# An antibody Fv against bacterial acyl carrier protein

Our target is a bacterial acyl carrier protein: MDRNEIFEKVKKVFVEEFELDGNQIKKESHIFEELGLDSLDSVDLIVALEKEFNFKIDRAKDGPVITQIRTIEDILNYIESKKQSL

Our starting antibody Fv is: VH: QVQLVQSGGGLVQPGGSLRVSCAASGFKIINFHMDWVRQAPGKGFEWVGRSRNLFFKFTTEYAASVRGRFTISRHTSEDLLYLELNTVKTEDTAVYFCARSRNRKIGGELKSIVIDIWGQGTMVTVSS VL: DIQMTQSPSSVSASVGDRVIITCRASQGINDALAWYQQKPGRAPRLLIYDASNLLSGVPSRFSGRGSGTEFTLTINSLQPEDFATYYCQQGYELPLTFGGGTKVEIK

Structure prediction before any mutation:
């Protein structure tokens, strides 16, 4: 799965789960400041990404990385790292 | 710092009209569903209606008890929400709360509707 | 419309007591149930969403459970600041509907 395919799947999650306009979602978009998600949405975002990409987030292990995610690109980087580990 | 601040309200005669205003701060209302909920003196809550977010093109929904008499509108660029009460009745006497809500979804399907922020309330009294 | 029946209508309890409030829906609503606290002259605040999820900043003495048609809010060690009226609200469909409320009095 290449990076552009990952981006389109991530965009789908934001549109369908959080009712956003897909045309305004860019790789550099800031999740909280520009797209308007908050801490309650963060929980739902994690669950939606796990479902879309068929993996489980280990919060004890990945918690520090997840708390530093600020942009769509940061999400893409995280998903790529998990997909390479199988 | 996320809050809803209301203004307007007061006394109105049966058959009259008035407007209640709601100003959001700390967030932009364009991506949120915005609701009105009322509480008659000494009573519980009644949902009045909703203006949906941009995804649903700001379409509105109203409780049967007010449909055709009340209008919800937005001034979205100013983060303002309005409730216009027309042809009011004595049973419309209540504190009117502005509310922010969200559709919680799983796999694109609605799981629940949650009100997470309430305004301070605005008293509307319908009396002759 | 989904009718929400809440009981008891009031309870008088001492600090440290366990208080249980029950909410019943007229049809199945899965876990789409929220609990609110309202103090006199104030706006409600959200305590619990989706029956059992405690909102951040709400004391852990509050808990919720249930699904389908039967739901409970429990206050496990009542504190003086818990004097308030509590409401359930179904979020399964519009119109949103609320329980009649439970007034908790500290005695």
């Amino acid at each position: 799965m290449d990076r552009n395919e990952i981006f389109e799947k991530v965009k789908k999650v934001f549109v369908e789960e959080f009712e956003l306009d897909g045309n305004q979602i860019k790789k550099e978009s800031h999740i909280f400041e520009e797209l308007g998600l908050d801490s309650l949405d963060s929980v739902d975002l994690i669950v939606a990404l796990e479902k879309e990409f068929n993996f489980k987030i280990d919060r004890a292990k990945d918690g520090p990385v997840i708390t530093q995610i600020r942009t769509i690109e940061d999400i893409l980087n995280y998903i790529e790292s998990k997909k390479q580990s199988l | 710092q996320v809050q809803l601040v209301q203004s307007g309200g007061g006394l109105v005669q049966p058959g009259g009209s008035l407007r209640v205003s709601c100003a959001a701060s700390g967030f932009k209302i364009i991506n949120f569903h915005m609701d009105w909920v009322r509480q008659a003196p000494g009573k519980g809550f009644e949902w009045v209606g909703r203006s949906r977010n941009l995804f649903f093109k700001f379409t509105t929904e109203y409780a049967a008890s007010v449909r055709g008499r009340f209008t919800i509108s937005r001034h979205t660029s100013e983060d303002l929400l309005y409730l216009e009460l027309n042809t009011v009745k004595t049973e419309d006497t209540a504190v009117y709360f502005c509310a922010r809500s969200r559709n919680r979804k799983i796999g694109g399907e609605l799981k629940s509707i949650v009100i997470d922020i309430w305004g301070q309330g605005t008293m509307v009294t319908v009396s002759s | 419309d989904i009718q929400m029946t809440q009981s008891p209508s009031s309870v008088s309890a001492s600090v440290g007591d366990r208080v249980i409030i029950t909410c019943r829906a007229s049809q199945g609503i899965n876990d789409a149930l929220a609990w609110y606290q309202q103090k006199p002259g104030r706006a409600p605040r959200l305590l619990i969403y989706d029956a059992s999820n405690l909102l951040s900043g709400v004391p852990s003495r509050f808990s919720g459970r249930g699904s389908g048609t039967e739901f409970t809010l429990t206050i496990n060690s009542l504190q003086p600041e818990d004097f308030a009226t509590y409401y359930c609200q179904q979020g399964y469909e519009l119109p949103l509907t609320f329980g009649g409320g439970t007034k908790v009095e500290i005695k």

The site is strongly acidic. Target Glu17, Asp41 and Asp44 lie in helices and Glu19 and Asp38 in loops, among nonpolar residues such as Leu20 and Leu40. The heavy chain supplies nearly all the contacts, while light Tyr49 rests against target Leu40. Numbering runs sequentially along each chain.

Every structure and outcome here is a computational estimate, with nothing measured. Each round makes replacements in the baseline, the best design so far.

## CDR-H1 and CDR-H2

We begin with heavy p.Phe55Ile / light p.Leu55Ile. Heavy Phe55, in CDR-H2, lies against target Glu19, and light Leu55, in CDR-L2, grazes target Leu40. The pair is predicted to bind worse, so we keep the start. Heavy Ile55 reaches target Leu20 and Asp21 as well, and the light contact stays marginal, but heavy Arg102 leaves target Leu40. That loss may outweigh the added packing.

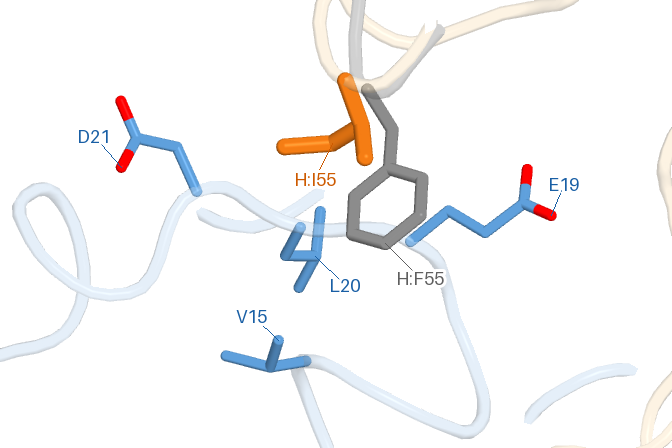
Heavy p.Phe55Ile, with the old side chain gray, the new one orange, and target Glu19, Leu20 and Asp21 blue. The close-ups each come from a single predicted structure, whose polar contacts are dashed; the text counts only contacts that most of the models share.

Next comes heavy p.Phe32Ile/p.Phe55Ala, removing a CDR-H1 ring that skims target Gly36 and the ring against target Glu19. This design is superior by the score and becomes the baseline. Heavy Ile32 settles onto target Gly36, and heavy Ala55 onto target Leu20 and Asp21. Heavy Lys28, Asn31 and Asn53 now hydrogen-bond to the backbone of target Glu33, Glu34 and Glu19, respectively. Smaller side chains plausibly let both loops sit closer.

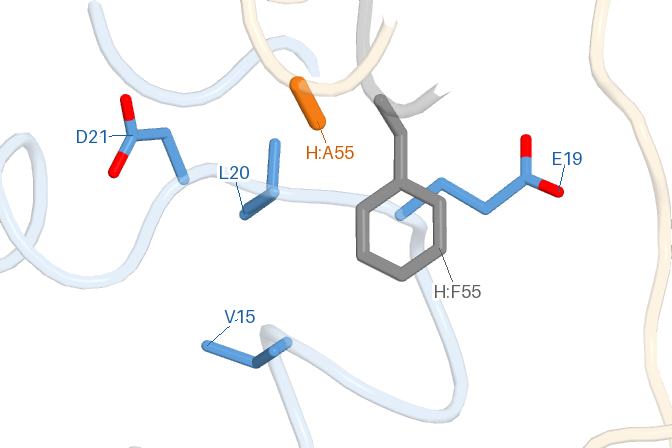
Heavy p.Phe55Ala beside target Glu19, Leu20 and Asp21.

Heavy p.Asn53Gly/p.Ala55Ile alters the CDR-H2 residues that bond to target Glu19's backbone and touch target Leu20 and Asp21. It is predicted to diminish binding sharply. Heavy Gly53 holds no lasting contact, heavy Ile55 shifts to target Glu19, and heavy Asn31 loses its bond to target Glu34. Undoing the backbone bonds probably contributes.

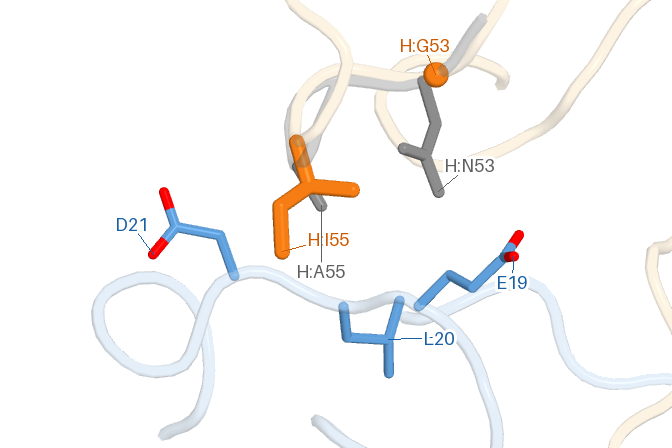
Heavy p.Asn53Gly/p.Ala55Ile with target Glu19, Leu20 and Asp21.

## CDR-H3 and its neighbours at the acidic surface

In CDR-H3, heavy Arg104 forms a salt bridge with target Asp44, while heavy Ile106 brushes target Glu17. With heavy p.Arg104Lys/p.Ile106Asn, predicted binding is about unchanged, and the baseline stays. The lysine keeps the bridge and bonds to target Leu40's backbone, and the asparagine remains peripheral. Either positive side chain seems to serve.

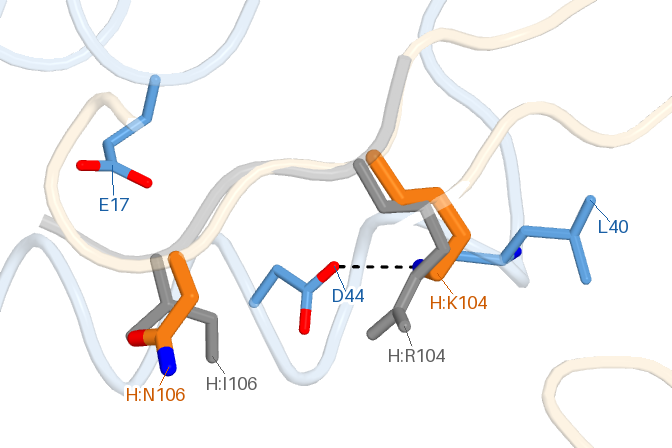
Heavy p.Arg104Lys/p.Ile106Asn near target Glu17, Leu40 and Asp44.

Now consider heavy p.Lys105Thr/p.Gly108Asp. The lysine lies along target Glu19 and pairs with its charge, and the glycine's backbone bonds to target Glu17. The result is far inferior by the score. The complex cannot be modelled reliably, so we can only infer that removing a positive charge and adding a negative one suits this acidic patch poorly.

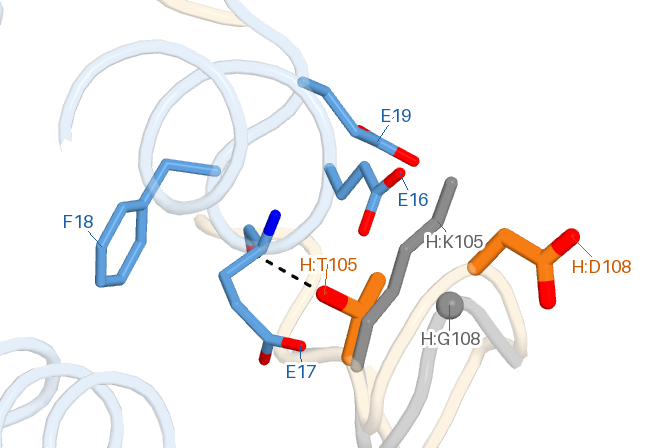
Heavy p.Lys105Thr/p.Gly108Asp with target Glu16, Glu17, Phe18 and Glu19.

Heavy p.Ile32Thr/p.Asn53Met revisits the packing on target Gly36 and the bond to target Glu19's backbone. This variant is predicted to bind worse. The threonine still meets target Gly36, but the methionine only leans on target Glu19, and heavy Arg100 loses its salt bridge to target Asp38. Packing apparently fails to replace those polar links.

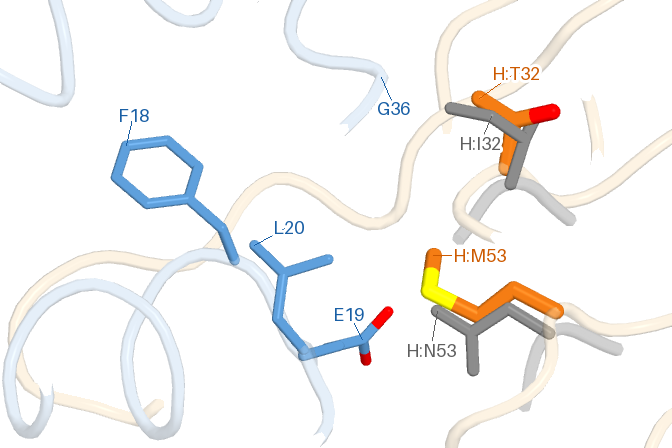
Heavy p.Ile32Thr/p.Asn53Met among target Phe18, Glu19, Leu20 and Gly36.

What about heavy p.Asn103Tyr/p.Lys105Ile? Both original residues press against target Glu19, one adding a hydrogen bond and the other a salt bridge. Replacing them is predicted to diminish binding greatly. No dependable arrangement emerges, perhaps because the more hydrophobic side chains leave that carboxylate short of partners.

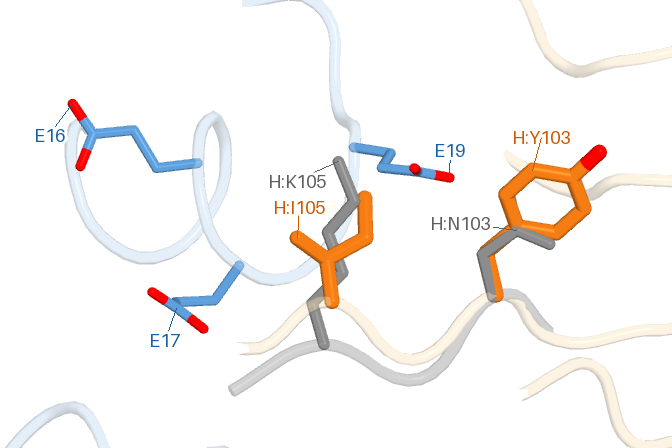
Heavy p.Asn103Tyr/p.Lys105Ile laid onto the baseline's pose, with target Glu16, Glu17 and Glu19.

The following round, heavy p.Lys105Tyr/p.Gly107Lys, changes the lysine at target Glu19 and another glycine whose backbone bonds to target Glu17. By the score it is far inferior, and its contacts are too uncertain to read. Net charge is preserved, which suggests that the placement of the lysine matters.

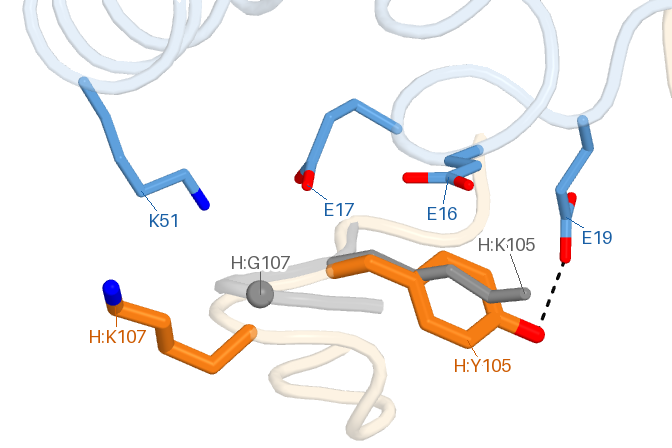
Heavy p.Lys105Tyr/p.Gly107Lys near target Glu17, Glu19 and Lys51.

Heavy p.Ala55Leu/p.Gly107Asn enlarges the alanine on target Leu20 and Asp21 and that same glycine at target Glu17. The combination is predicted to bind worse. Heavy Asn107 keeps the backbone bond and adds a hydrogen bond to target Lys51, while heavy Leu55 trades target Asp21 for Glu19. Bulk at heavy position 55 is a plausible cause, though it is not isolated.

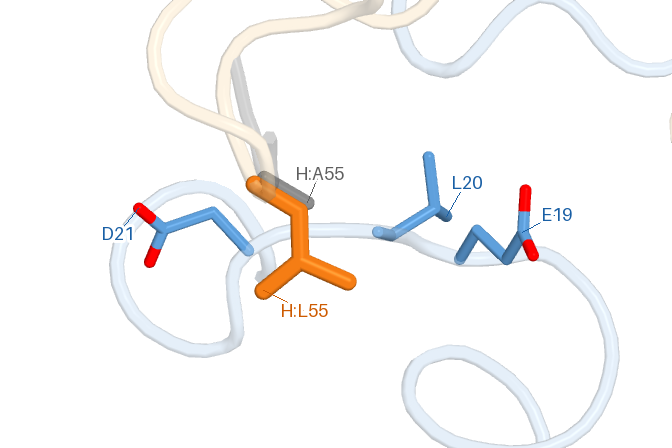
Heavy p.Ala55Leu beside target Glu19, Leu20 and Asp21.

In heavy p.Arg104Val/p.Gly107Asn, the same replacement at target Glu17 accompanies a change to the arginine bridging target Asp44. Here the design is predicted to bind much worse, and it finds no trustworthy placement. Since heavy Asn107 allowed a defined complex in the previous round, suspicion falls on valine's inability to form the bridge.

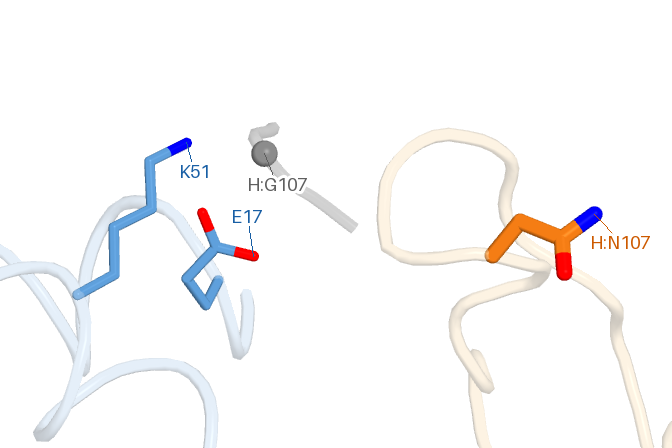
Heavy p.Gly107Asn laid onto the baseline's pose, with target Glu17 and Lys51.

We turn to heavy p.Asn103Asp/p.Gly107Ala, at residues that hydrogen-bond to target Glu19 and Glu17, respectively. This pair is inferior by the score. The alanine preserves the backbone bond, but the aspartate loses asparagine's bond and sets a negative charge beside target Glu19. Repulsion is the likely cost.

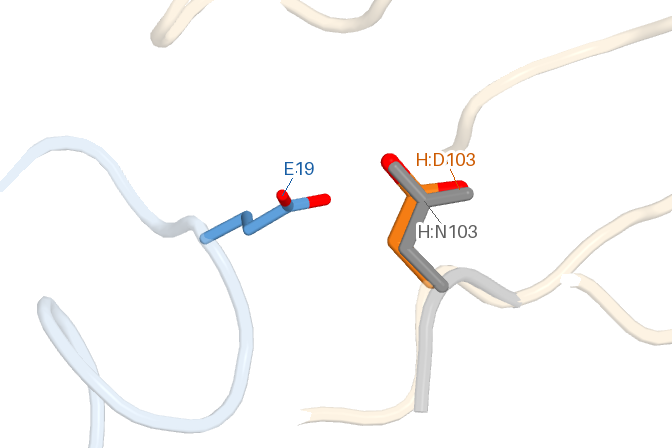
Heavy p.Asn103Asp next to target Glu19.

Heavy Asn53 holds the backbone of target Glu19, and heavy Arg104 pairs with target Asp44. Changing both, as heavy p.Asn53Gln/p.Arg104Leu, is predicted to diminish binding severely. The modelled complex is unreliable. Leucine cannot pair with an acid, and glutamine may be too long for the backbone bond, so either could contribute.

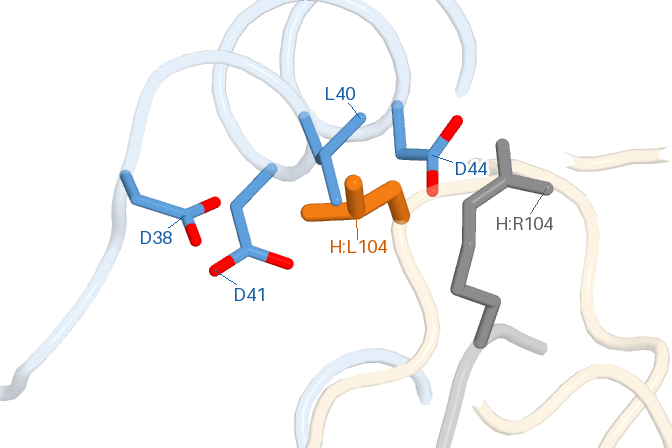
Heavy p.Arg104Leu laid onto the baseline's pose, with target Asp38, Leu40, Asp41 and Asp44.

## Around target Asp38, Asp41 and the adjoining helix

Our baseline still comes from the second round as we try heavy p.Ile32Thr/p.Arg102Leu. The isoleucine touches target Gly36, while the CDR-H3 arginine bonds to that residue's backbone and forms a salt bridge with target Asp41. The variant is far inferior by the score. Heavy Thr32 keeps its contact, but heavy Leu102 merely rests on target Leu40. Losing the arginine's polar contacts probably explains much of the drop.

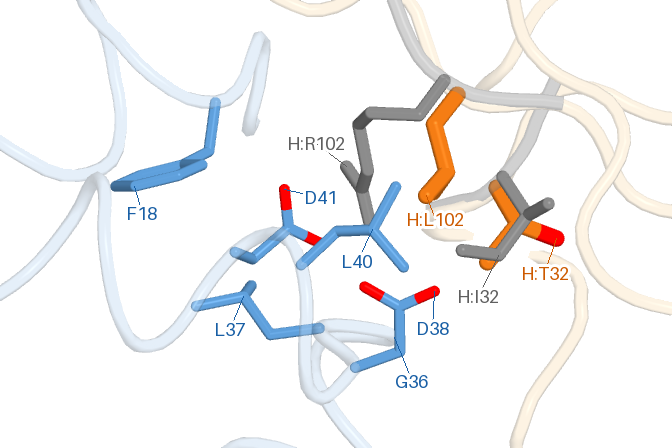
Heavy p.Ile32Thr/p.Arg102Leu with target Gly36, Asp38, Leu40 and Asp41.

Take heavy p.Gly107Tyr/p.Asp116Ser, both in CDR-H3. The glycine offers only its backbone to target Glu17, and the aspartate sits near the like charge of target Asp38. Together the replacements are predicted to boost binding greatly, giving a new baseline. Heavy Tyr107 retains the backbone bond and lies against target Val47 and Lys51, heavy Ser116 hydrogen-bonds to target Asp38, and heavy Arg102 exchanges its bond to target Gly36 for contact with target Phe18. Added packing and relieved repulsion may both help, but we cannot divide the credit.

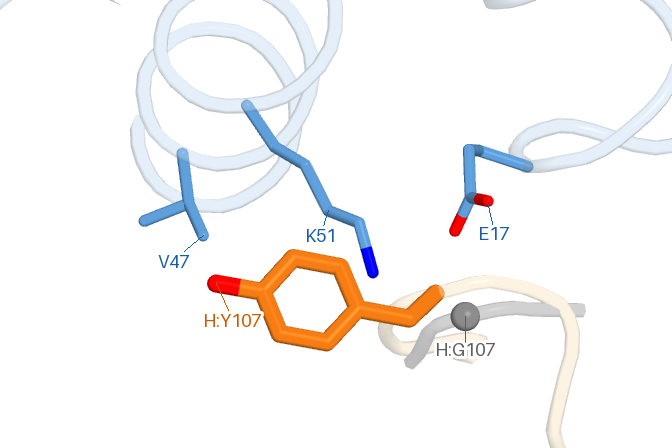
Heavy p.Gly107Tyr with target Glu17, Val47 and Lys51.

Heavy p.Leu54Val/p.Arg102Lys shortens a CDR-H2 leucine touching target Asp21 and Gln24, and the arginine at target Phe18 and Asp41. The design is roughly level by the score, so the baseline stands. Heavy Val54 keeps only target Gln24, while heavy Lys102 preserves both the packing and the salt bridge. Again, lysine appears able to stand in for arginine.

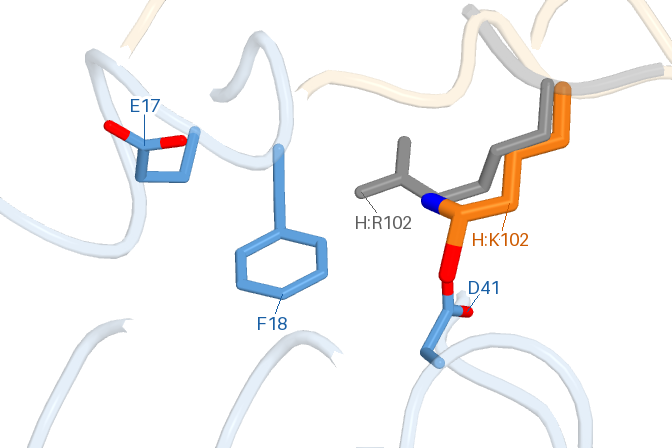
Heavy p.Arg102Lys near target Glu17, Phe18 and Asp41.

## The whole interface

The best design carries heavy p.Phe32Ile/p.Phe55Ala/p.Gly107Tyr/p.Asp116Ser and an unchanged light chain. It is predicted to bind far better than the start, through a confidently modelled interface.

Its sequence is: VH: QVQLVQSGGGLVQPGGSLRVSCAASGFKIINIHMDWVRQAPGKGFEWVGRSRNLAFKFTTEYAASVRGRFTISRHTSEDLLYLELNTVKTEDTAVYFCARSRNRKIYGELKSIVISIWGQGTMVTVSS VL: DIQMTQSPSSVSASVGDRVIITCRASQGINDALAWYQQKPGRAPRLLIYDASNLLSGVPSRFSGRGSGTEFTLTINSLQPEDFATYYCQQGYELPLTFGGGTKVEIK

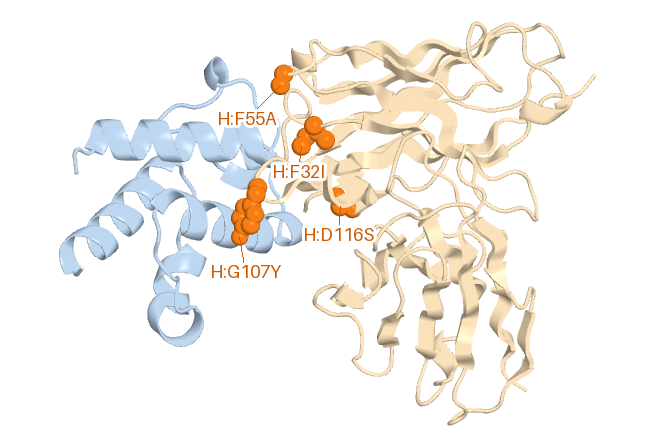
The final complex, with the target pale blue, the binder pale orange and side chains differing from the start as orange spheres.

So what does this target want? The predictions favor positive side chains at heavy positions 102, 104 and 105, facing target Asp41, Asp44 and Glu19, with arginine or lysine apparently acceptable at the first two. They also favor neutral hydrogen-bond donors: heavy Asn53 and Asn103 at target Glu19, and heavy Ser116 joining heavy Arg100 at target Asp38.

Around that polar core, the preferred packing comes from heavy Ile32 on target Gly36, a small heavy Ala55 against target Leu20 and Asp21, and an aromatic heavy Tyr107 over target Val47 and Lys51. Because replacements come in pairs, each individual preference remains an inference. The predictions argue against bulk at heavy position 55, against giving up hydrogen bonds from heavy Asn53, against acids beside the target's acids, and most strongly against uncharged replacements at heavy positions 102, 104 and 105.